The target was CbiX, a protein of cobalamin biosynthesis. The site bound by the nanobody in the models comprised a helix, a neighbouring strand and the loops around them.

Target sequence: MAGRALVLFAHGARDARWREPFDRLRERLAAQQPDVDTRLAFLELMAPDLPGTIADLAANGTQSITIVPVFFGQGGHLRRDLPALVAQCTQAHPALSIRCADAVGEDDAVLDAIAGYCVRQLG

Starting nanobody: EVQLVESGGGLVQPGGSLRLSCAASGSFFEVELMAWYRQAPGKGRELVAGIIFGDNIKYADSVKGRFTISRDNAKNTLYLQMNSLRPEDTAVYYCAFLLEVRRGGELEQYWGQGTLVTVSS

Predicted structure:
């Protein structure tokens, strides 16, 4: 049985409260997928970072990791820094199967949900 | 569909040399990692050498000075020049690429089938 993990990847910010919506997302995912080790990691300014999270998962027997960037757009940090981080982690952990999904903002169903929310604010 | 094909393995005497090649075919946007791994019988898979985009090259300590990784971006081909081969280098060698398949950022890892290198008298 291969251990599976899902890592929500977020930008990070200096204000610790910035992570609160991501913590709520992680909790919902953990409830929906109790057999999957669901983690939250940050690009910068907050702990834990992505390399540290992946190393901890590897040390705990994880074999398959899916990274999901929780970003709306693909700014310079995402375009340059995320592929490099994923490559570093992939190279460092030959026993892991690591993939990185498209950022959530690229998904049509996510956009539909956001649009629905926006429409509800009209009235 | 992306495929990786290794070649160049074989039987060689200690002190000899081999050059491995790994050619990527299929459609993809960018290559983020090109690496060689090896797996000896009864052992786990280990990194031999890798290139992260931007020419960041890393070698396993056991092969530094003896092996040279290189790439030909025009052909999407990864090479491993293996010199001064030792019996402990005997393993199945795998190439692996981390690819951005479509513009949009999704990264997937692809593996070749492996090529056997045997270093024996």
């Amino acid at each position: 049985m291969a251990g599976r993990a899902l890592v929500l990847f977020a930008h990070g910010a200096r204000d610790a409260r910035w992570r609160e919506p991501f913590d709520r997302l992680r909790e919902r995912l953990a409830a929906q997928q109790p057999d999957v080790d669901t983690r939250l990691a940050f690009l910068e300014l907050m702990a834990p970072d992505l390399p540290g999270t992946i190393a901890d998962l590897a040390a705990n027997g994880t074999q398959s990791i899916t990274i999901v960037p929780v970003f709306f757009g693909q700014g310079g940090h995402l375009r340059r820094d995320l592929p490099a981080l994923v490559a570093q982690c992939t190279q460092a952990h030959p026993a892991l199967s690591i993939r990185c999904a498209d950022a959530v903002g690229e998904d049509d169903a996510v956009l539909d949900a956001i649009a629905g929310y926006c429409v509800r604010q009209l009235g | 569909e992306v495929q990786l094909v290794e070649s160049g393995g074989g039987l060689v005497q200690p002190g000899g040399s081999l050059r491995l090649s790994c050619a990527a075919s299929g459609s993809f946007f960018e290559v983020e990692l090109m690496a060689w791994y090896r797996q000896a019988p009864g052992k786990g898979r280990e990194l031999v050498a890798g290139i992260i985009f931007g020419d960041n090259i890393k070698y396993a300590d056991s092969v530094k000075g003896r092996f040279t990784i290189s790439r030909d971006n025009a052909k999407n081909t990864l090479y491993l020049q293996m010199n001064s081969l030792r019996p402990e280098d005997t393993a199945v060698y795998y190439c692996a690429f981390l690819l951005e398949v479509r513009r949009g950022g999704e990264l997937e890892q692809y593996w070749g089938q492996g090529t056997l290198v045997t270093v024996s008298s």

All structures and changes in binding were computed, with none measured experimentally. Each step made substitutions in the parent, the best nanobody so far.

## Step 1: Lys58Leu

Lys58, in the binder's CDR2 loop, rested against target Gln91. With leucine there, predicted affinity decreased sharply. No reliable binding pose emerged, so the cause was unclear, though this position may prefer a long, polar side chain.

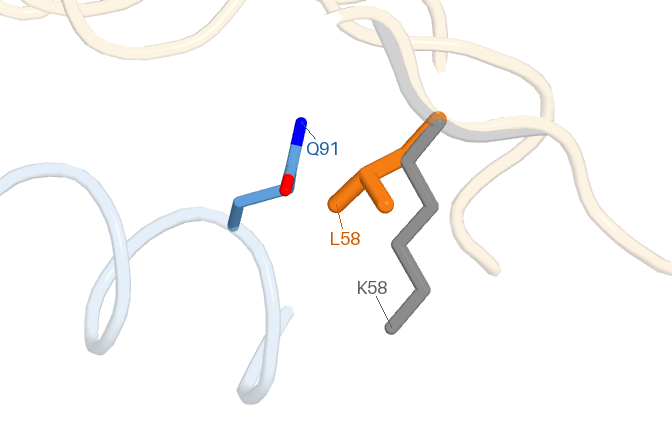
Lys58Leu overlaid on the parent's pose near Gln91, with the old side chain gray, the new one orange and target residues blue. These views use one predicted model apiece and draw its polar contacts as dashes; the text goes by what most predictions agree on, which may be fewer bonds.

## Step 2: Leu107Glu and Glu108His

In CDR3, Leu107 touched target Pro83, Val86 and Cys100, pairing backbones with the last, while Glu108 formed a salt bridge with target Arg99. The substitutions were predicted to destabilize the complex severely. No dependable pose remained, plausibly because a charge entered a hydrophobic patch just as an ion pair was removed.

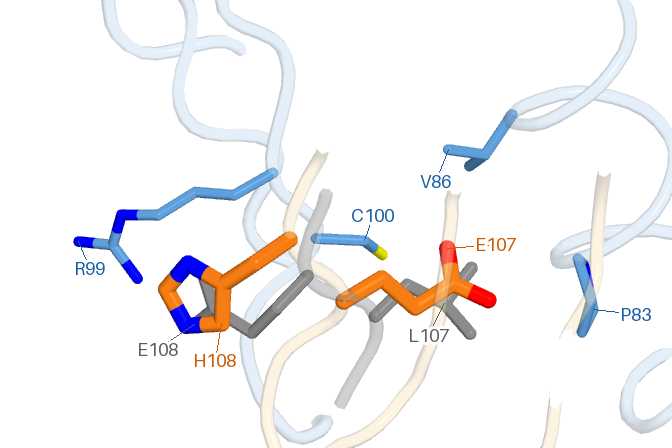
Leu107Glu and Glu108His with target Pro83, Val86, Arg99 and Cys100.

## Step 3: Gly105Leu

Gly105 in CDR3 only grazed target Cys100 and Asp102. Predicted affinity increased with leucine, and this variant became the parent. The new side chain lay against target Gln74, Arg79 and Pro83, probably burying surface that glycine had left uncovered.

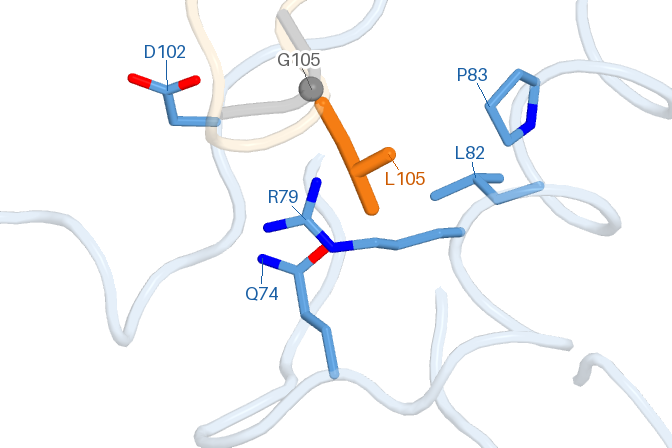
Gly105Leu among target Gln74, Arg79, Leu82, Pro83 and Asp102.

## Step 4: Gly104Pro and Leu107Asn

Gly104 shared a backbone hydrogen bond with target Ala103, and Leu107 covered the hydrophobic patch. Replacing both was expected to hurt badly, and no convincing pose was found. Proline restricts the backbone and lacks an amide hydrogen, while asparagine suits nonpolar surfaces poorly, so either could have been responsible.

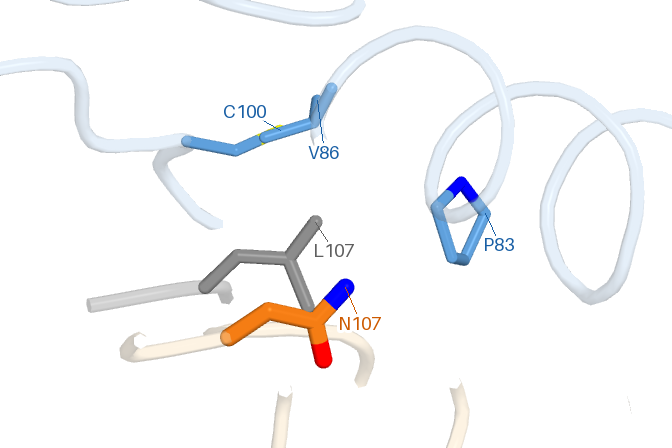
Leu107Asn with target Pro83, Val86 and Cys100.

## Step 5: Glu100Arg and Arg103Gly

In CDR3, Glu100 had no consistent partner, and Arg103 sat near the similarly charged target Arg79. The modelled interface improved greatly, and both substitutions were kept.

Arg100 hydrogen-bonded to the backbone of target Arg79, and the Gly103 backbone also bonded to that residue. Leu105 gained contacts with target Pro69 and Asp102, although binder Arg102 lost its salt bridge to the latter. The loop may have settled into a better fit. Charge relief was an incomplete explanation, since Arg100 also lay near Arg79.

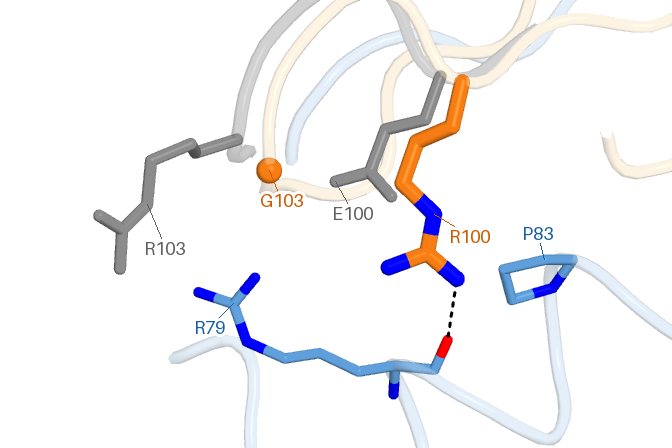
Glu100Arg and Arg103Gly near target Arg79 and Pro83.

## Step 6: Leu33Asn

Leu33 in CDR1 leaned on Thr90 and Gln91 of the target helix. Asparagine caused a large decrease in predicted affinity. It touched target Ala87 and hydrogen-bonded to Gln91 but left Thr90, suggesting that a polar bond could not repay the lost hydrophobic packing.

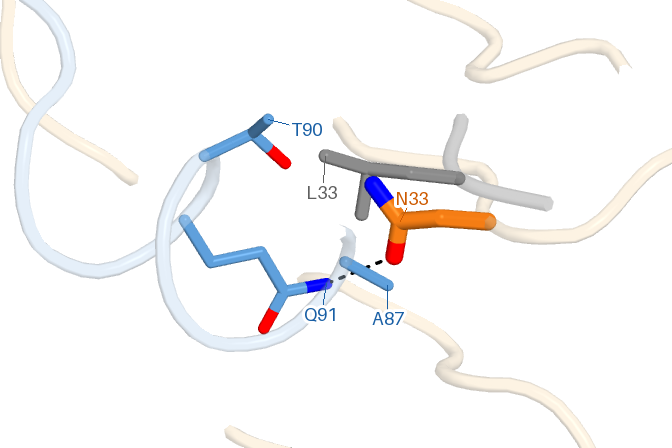
Leu33Asn beside target Ala87, Thr90 and Gln91.

## Step 7: Leu33Gln and Gln109Asn

Leu33 contacted target Thr90 and Gln91, while Gln109 in CDR3 skimmed Thr90 and the target strand region. The modelled interface deteriorated markedly. Gln33 bonded to target Gln91 and lost Thr90, as asparagine had, and Asn109 stayed peripheral. Polarity at position 33 was again a likely cost.

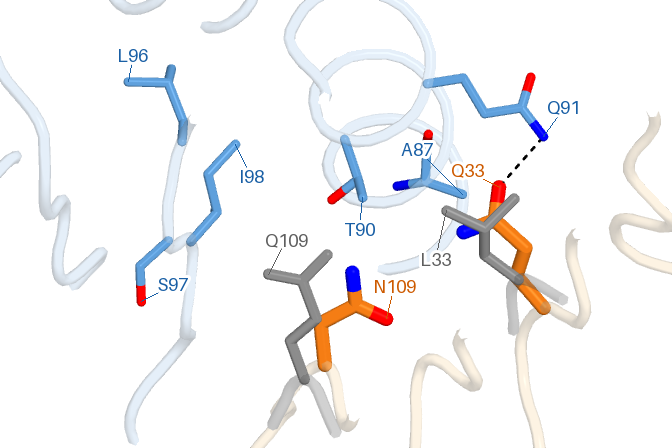
Leu33Gln and Gln109Asn with target Ala87, Thr90, Gln91 and Ile98.

## Step 8: Gly50Gln and Gln109Ile

Gly50 in CDR2 brushed target Gln91, and Gln109 lightly met target Thr90. This pair was predicted to destabilize the complex strongly. Ile109 packed against Thr90, but Gln50 found no steady partner, and binder Leu33 shifted from target Thr90 and Gln91 to Ala87. Added bulk may have disturbed the fit against the helix.

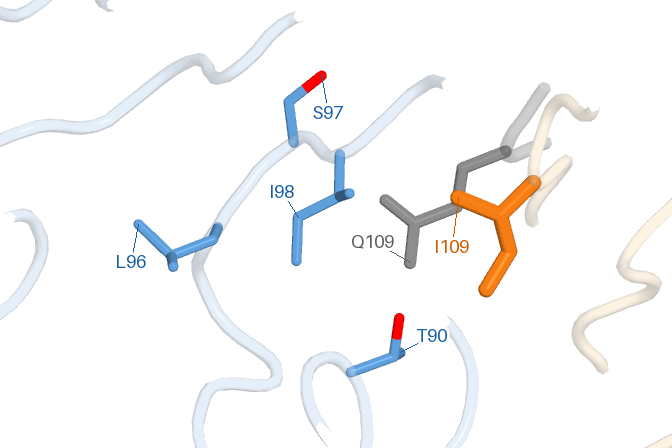
Gln109Ile near target Thr90, Leu96, Ser97 and Ile98.

## Step 9: Lys58Ile and Leu105Glu

Lys58 met target Gln91, and Leu105 nestled among target Pro69, Gln74, Leu78 and Arg79. Predicted affinity fell steeply, leaving no trustworthy pose. Losing Lys58 had already been costly alone, and a charge in the partly hydrophobic surroundings of position 105 may have added to that.

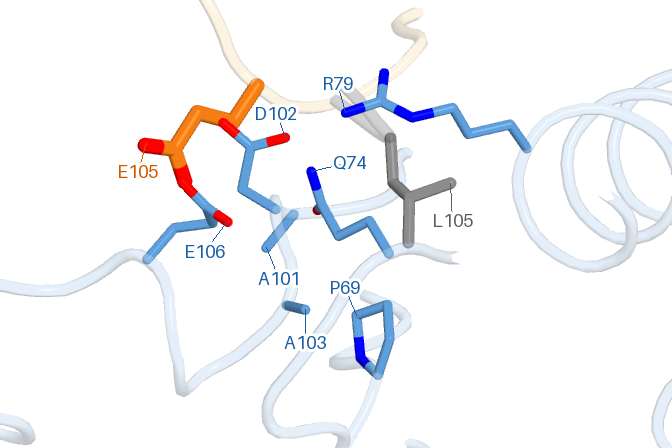
Leu105Glu overlaid on the parent's pose near target Pro69, Gln74, Arg79 and Asp102.

## Step 10: Leu105Val

Besides filling that niche, Leu105 bonded through its backbone to target Asp102. Valine was expected to hurt. It kept this bond and added another to target Gln74, but no longer touched Pro69, suggesting that leucine's longer reach mattered.

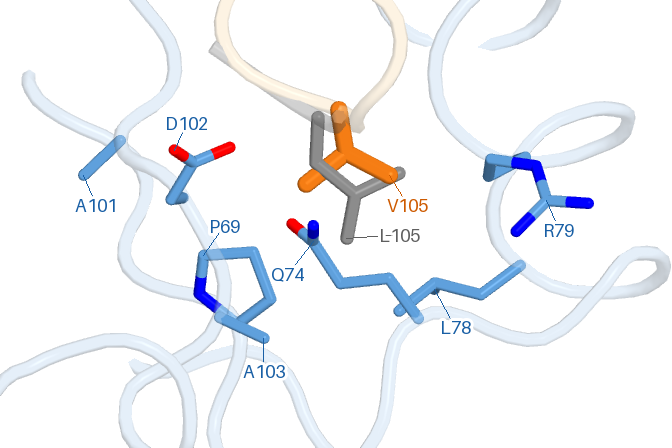
Leu105Val among target Pro69, Gln74, Leu78, Arg79 and Asp102.

## Step 11: Leu105Arg

Leu105's partners included the nonpolar target residues Pro69 and Leu78. With arginine, the modelled interface deteriorated badly. A salt bridge formed with target Asp102, but packing against Pro69, Leu78 and Arg79 vanished. The ion pair was apparently worth less than that buried surface.

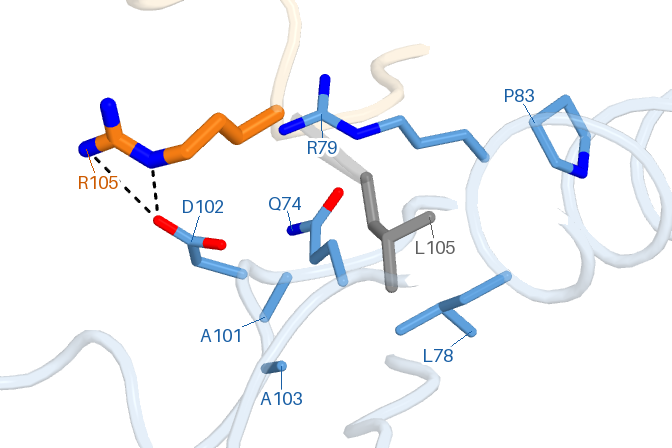
Leu105Arg with target Gln74, Leu78, Arg79 and Asp102.

## Step 12: Glu32Ile and Phe53Gly

Glu32 in CDR1 lay on target Pro83, while Phe53 in CDR2 made no lasting contact. Together the substitutions were predicted to stabilize the complex, and both were carried forward. Ile32 still touched Pro83, Gly53 remained unengaged, and Leu33 gained target Ala87. Isoleucine probably suited the proline ring better than a charged group did, though neither substitution was tested alone.

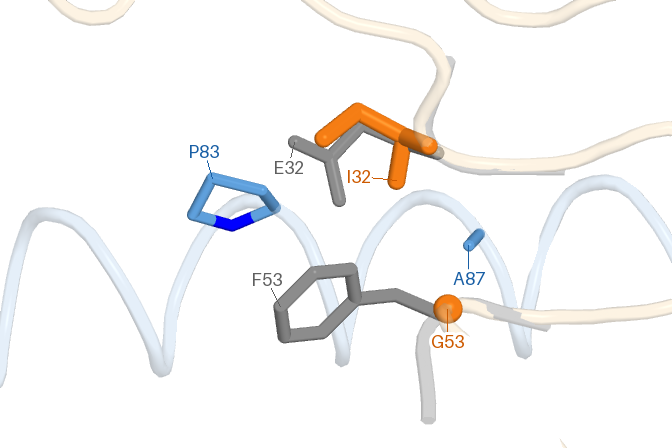
Glu32Ile and Phe53Gly with target Pro83 and Ala87.

## Step 13: Leu105Arg and Glu106Ser

Leu105 occupied its niche, while binder Glu106 paired with target Arg99 and lay near the similarly charged Asp102. Predicted affinity decreased. Arg105 made only glancing contact, and Ser106 touched target Ala101 and kept a backbone bond to Asp102 without the salt bridge. Lost packing and lost charge pairing could both have contributed.

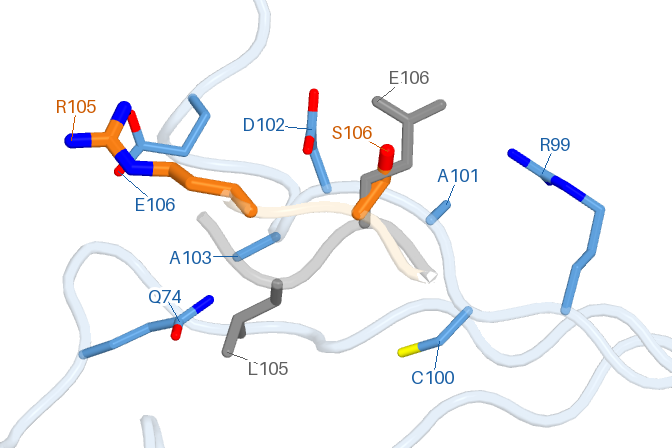
Leu105Arg and Glu106Ser near target Gln74, Arg99, Ala101 and Asp102.

## Step 14: Leu33Ile

Leu33 now spanned target Ala87, Thr90 and Gln91. Its isomer was expected to hurt greatly. Ile33 retained only Ala87, and binder Leu47 and Ile52 also lost helix contacts. Isoleucine branches closer to the backbone, so shape seemed to matter here as well as hydrophobicity.

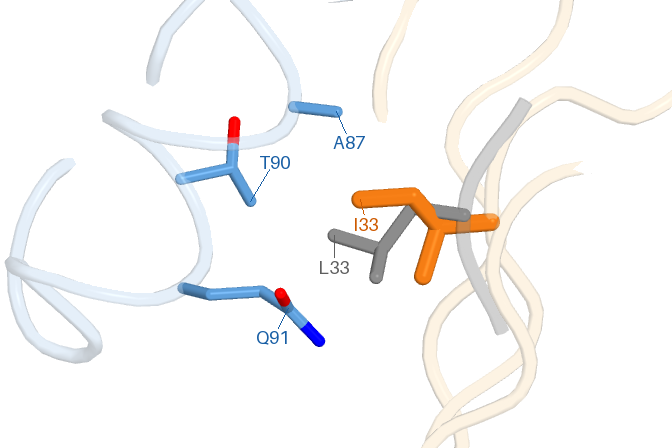
Leu33Ile beside target Ala87, Thr90 and Gln91.

## Step 15: Gly103Glu and Leu107Asp

The Gly103 backbone bonded to target Arg79, and Leu107 covered target Pro83, Val86 and Cys100. Predicted affinity dropped sharply, and the binder could not be placed reliably. As in step 2, an acid on the hydrophobic patch was a likely cause, perhaps compounded by losing glycine's flexibility.

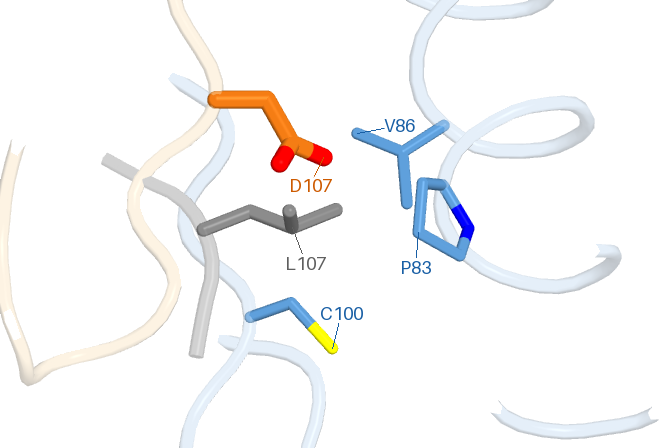
Leu107Asp with target Pro83, Val86 and Cys100.

## Step 16: Ile51Phe and Gln109His

Ile51 in CDR2 scarcely reached target Gln91, and Gln109 skirted target Thr90. The modelled interface deteriorated severely. His109 settled against Thr90, but Phe51 had no stable partner, and binder Leu47 and Ile52 lost helix contacts. The larger ring may have displaced its neighbours.

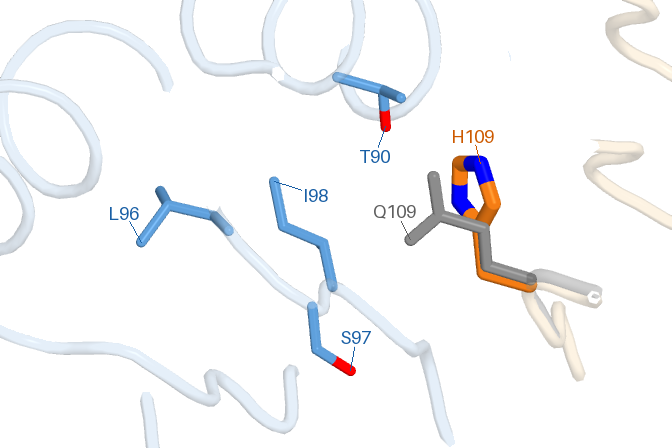
Gln109His near target Thr90, Leu96, Ser97 and Ile98.

## Step 17: Leu105Gln and Leu107Phe

Leu105 reached target Pro69, Gln74, Leu78 and Arg79, while Leu107 held the patch around target Val86. The pair was predicted to destabilize the complex greatly. Phe107 kept leucine's contacts and added target Leu82, but Gln105 packed only against Gln74, and binder Arg100 and Gly103 lost their bonds to Arg79. This pointed to position 105, although phenylalanine might also have shifted the loop.

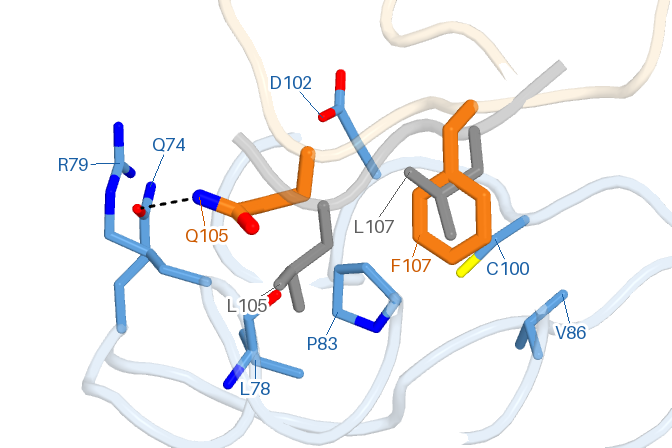
Leu105Gln and Leu107Phe with target Gln74, Leu78, Arg79, Pro83 and Val86.

## Step 18: Arg100Lys and Leu107His

Binder Arg100 bonded to the backbone of target Arg79, and Leu107 sat on target Pro83, Val86 and Cys100. A decrease in predicted affinity followed. His107 preserved those contacts, but Lys100 lost the bond, and Gly103 and Leu105 also let go of Arg79. Arginine's guanidinium group may have helped organize the loop, though histidine's polarity could also have been a cost.

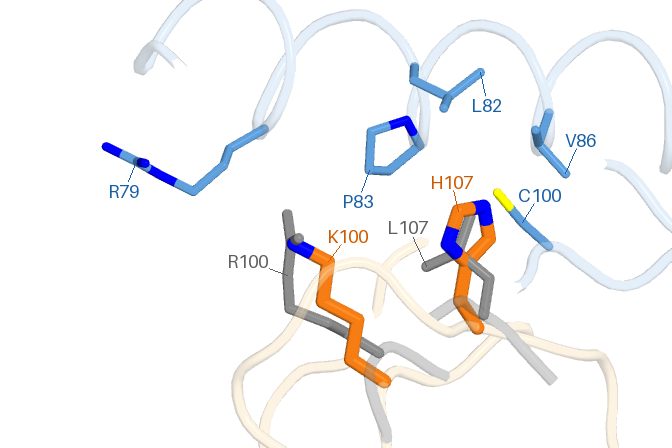
Arg100Lys and Leu107His with target Arg79, Pro83, Val86 and Cys100.

## The resulting design

The best design combined Glu32Ile, Phe53Gly, Glu100Arg, Arg103Gly and Gly105Leu. It had a confidently modelled interface and far higher predicted affinity than the starting nanobody.

Final sequence: EVQLVESGGGLVQPGGSLRLSCAASGSFFEVILMAWYRQAPGKGRELVAGIIGGDNIKYADSVKGRFTISRDNAKNTLYLQMNSLRPEDTAVYYCAFLLRVRGGLELEQYWGQGTLVTVSS

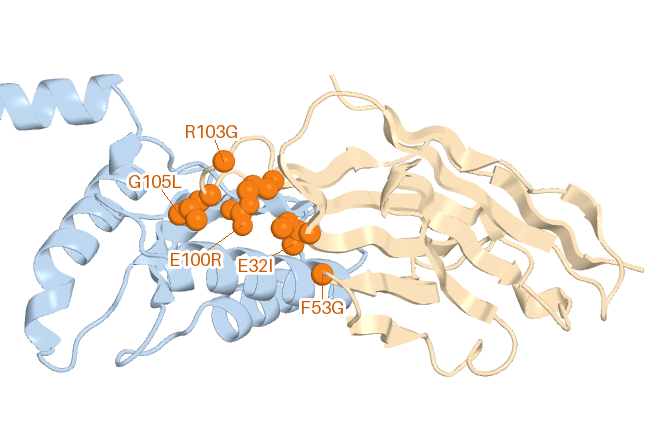
The final complex, with the target pale blue, the binder pale orange and substituted side chains as orange spheres.

The predictions favored leucine at three binder positions: 33 against target Ala87, Thr90 and Gln91, 105 reaching target Pro69 and Leu78, and 107 over target Pro83 and Val86, with its backbone paired to Cys100. On evidence from paired substitutions only, they also favored glutamates at 106 and 108 facing target Arg99, arginine at 100 with glycine at 103 beside target Arg79, and isoleucine at 32 with glycine at 53. Binder Lys58 was worth retaining, although the final contacts did not explain why.

The models disfavored polar or charged replacements for the three leucines, beta-branched residues at 33 and 105, and, less certainly, extra bulk at 50 and 51. At this site, a new hydrogen bond or salt bridge was not predicted to make up for the loss of well-fitted hydrophobic packing.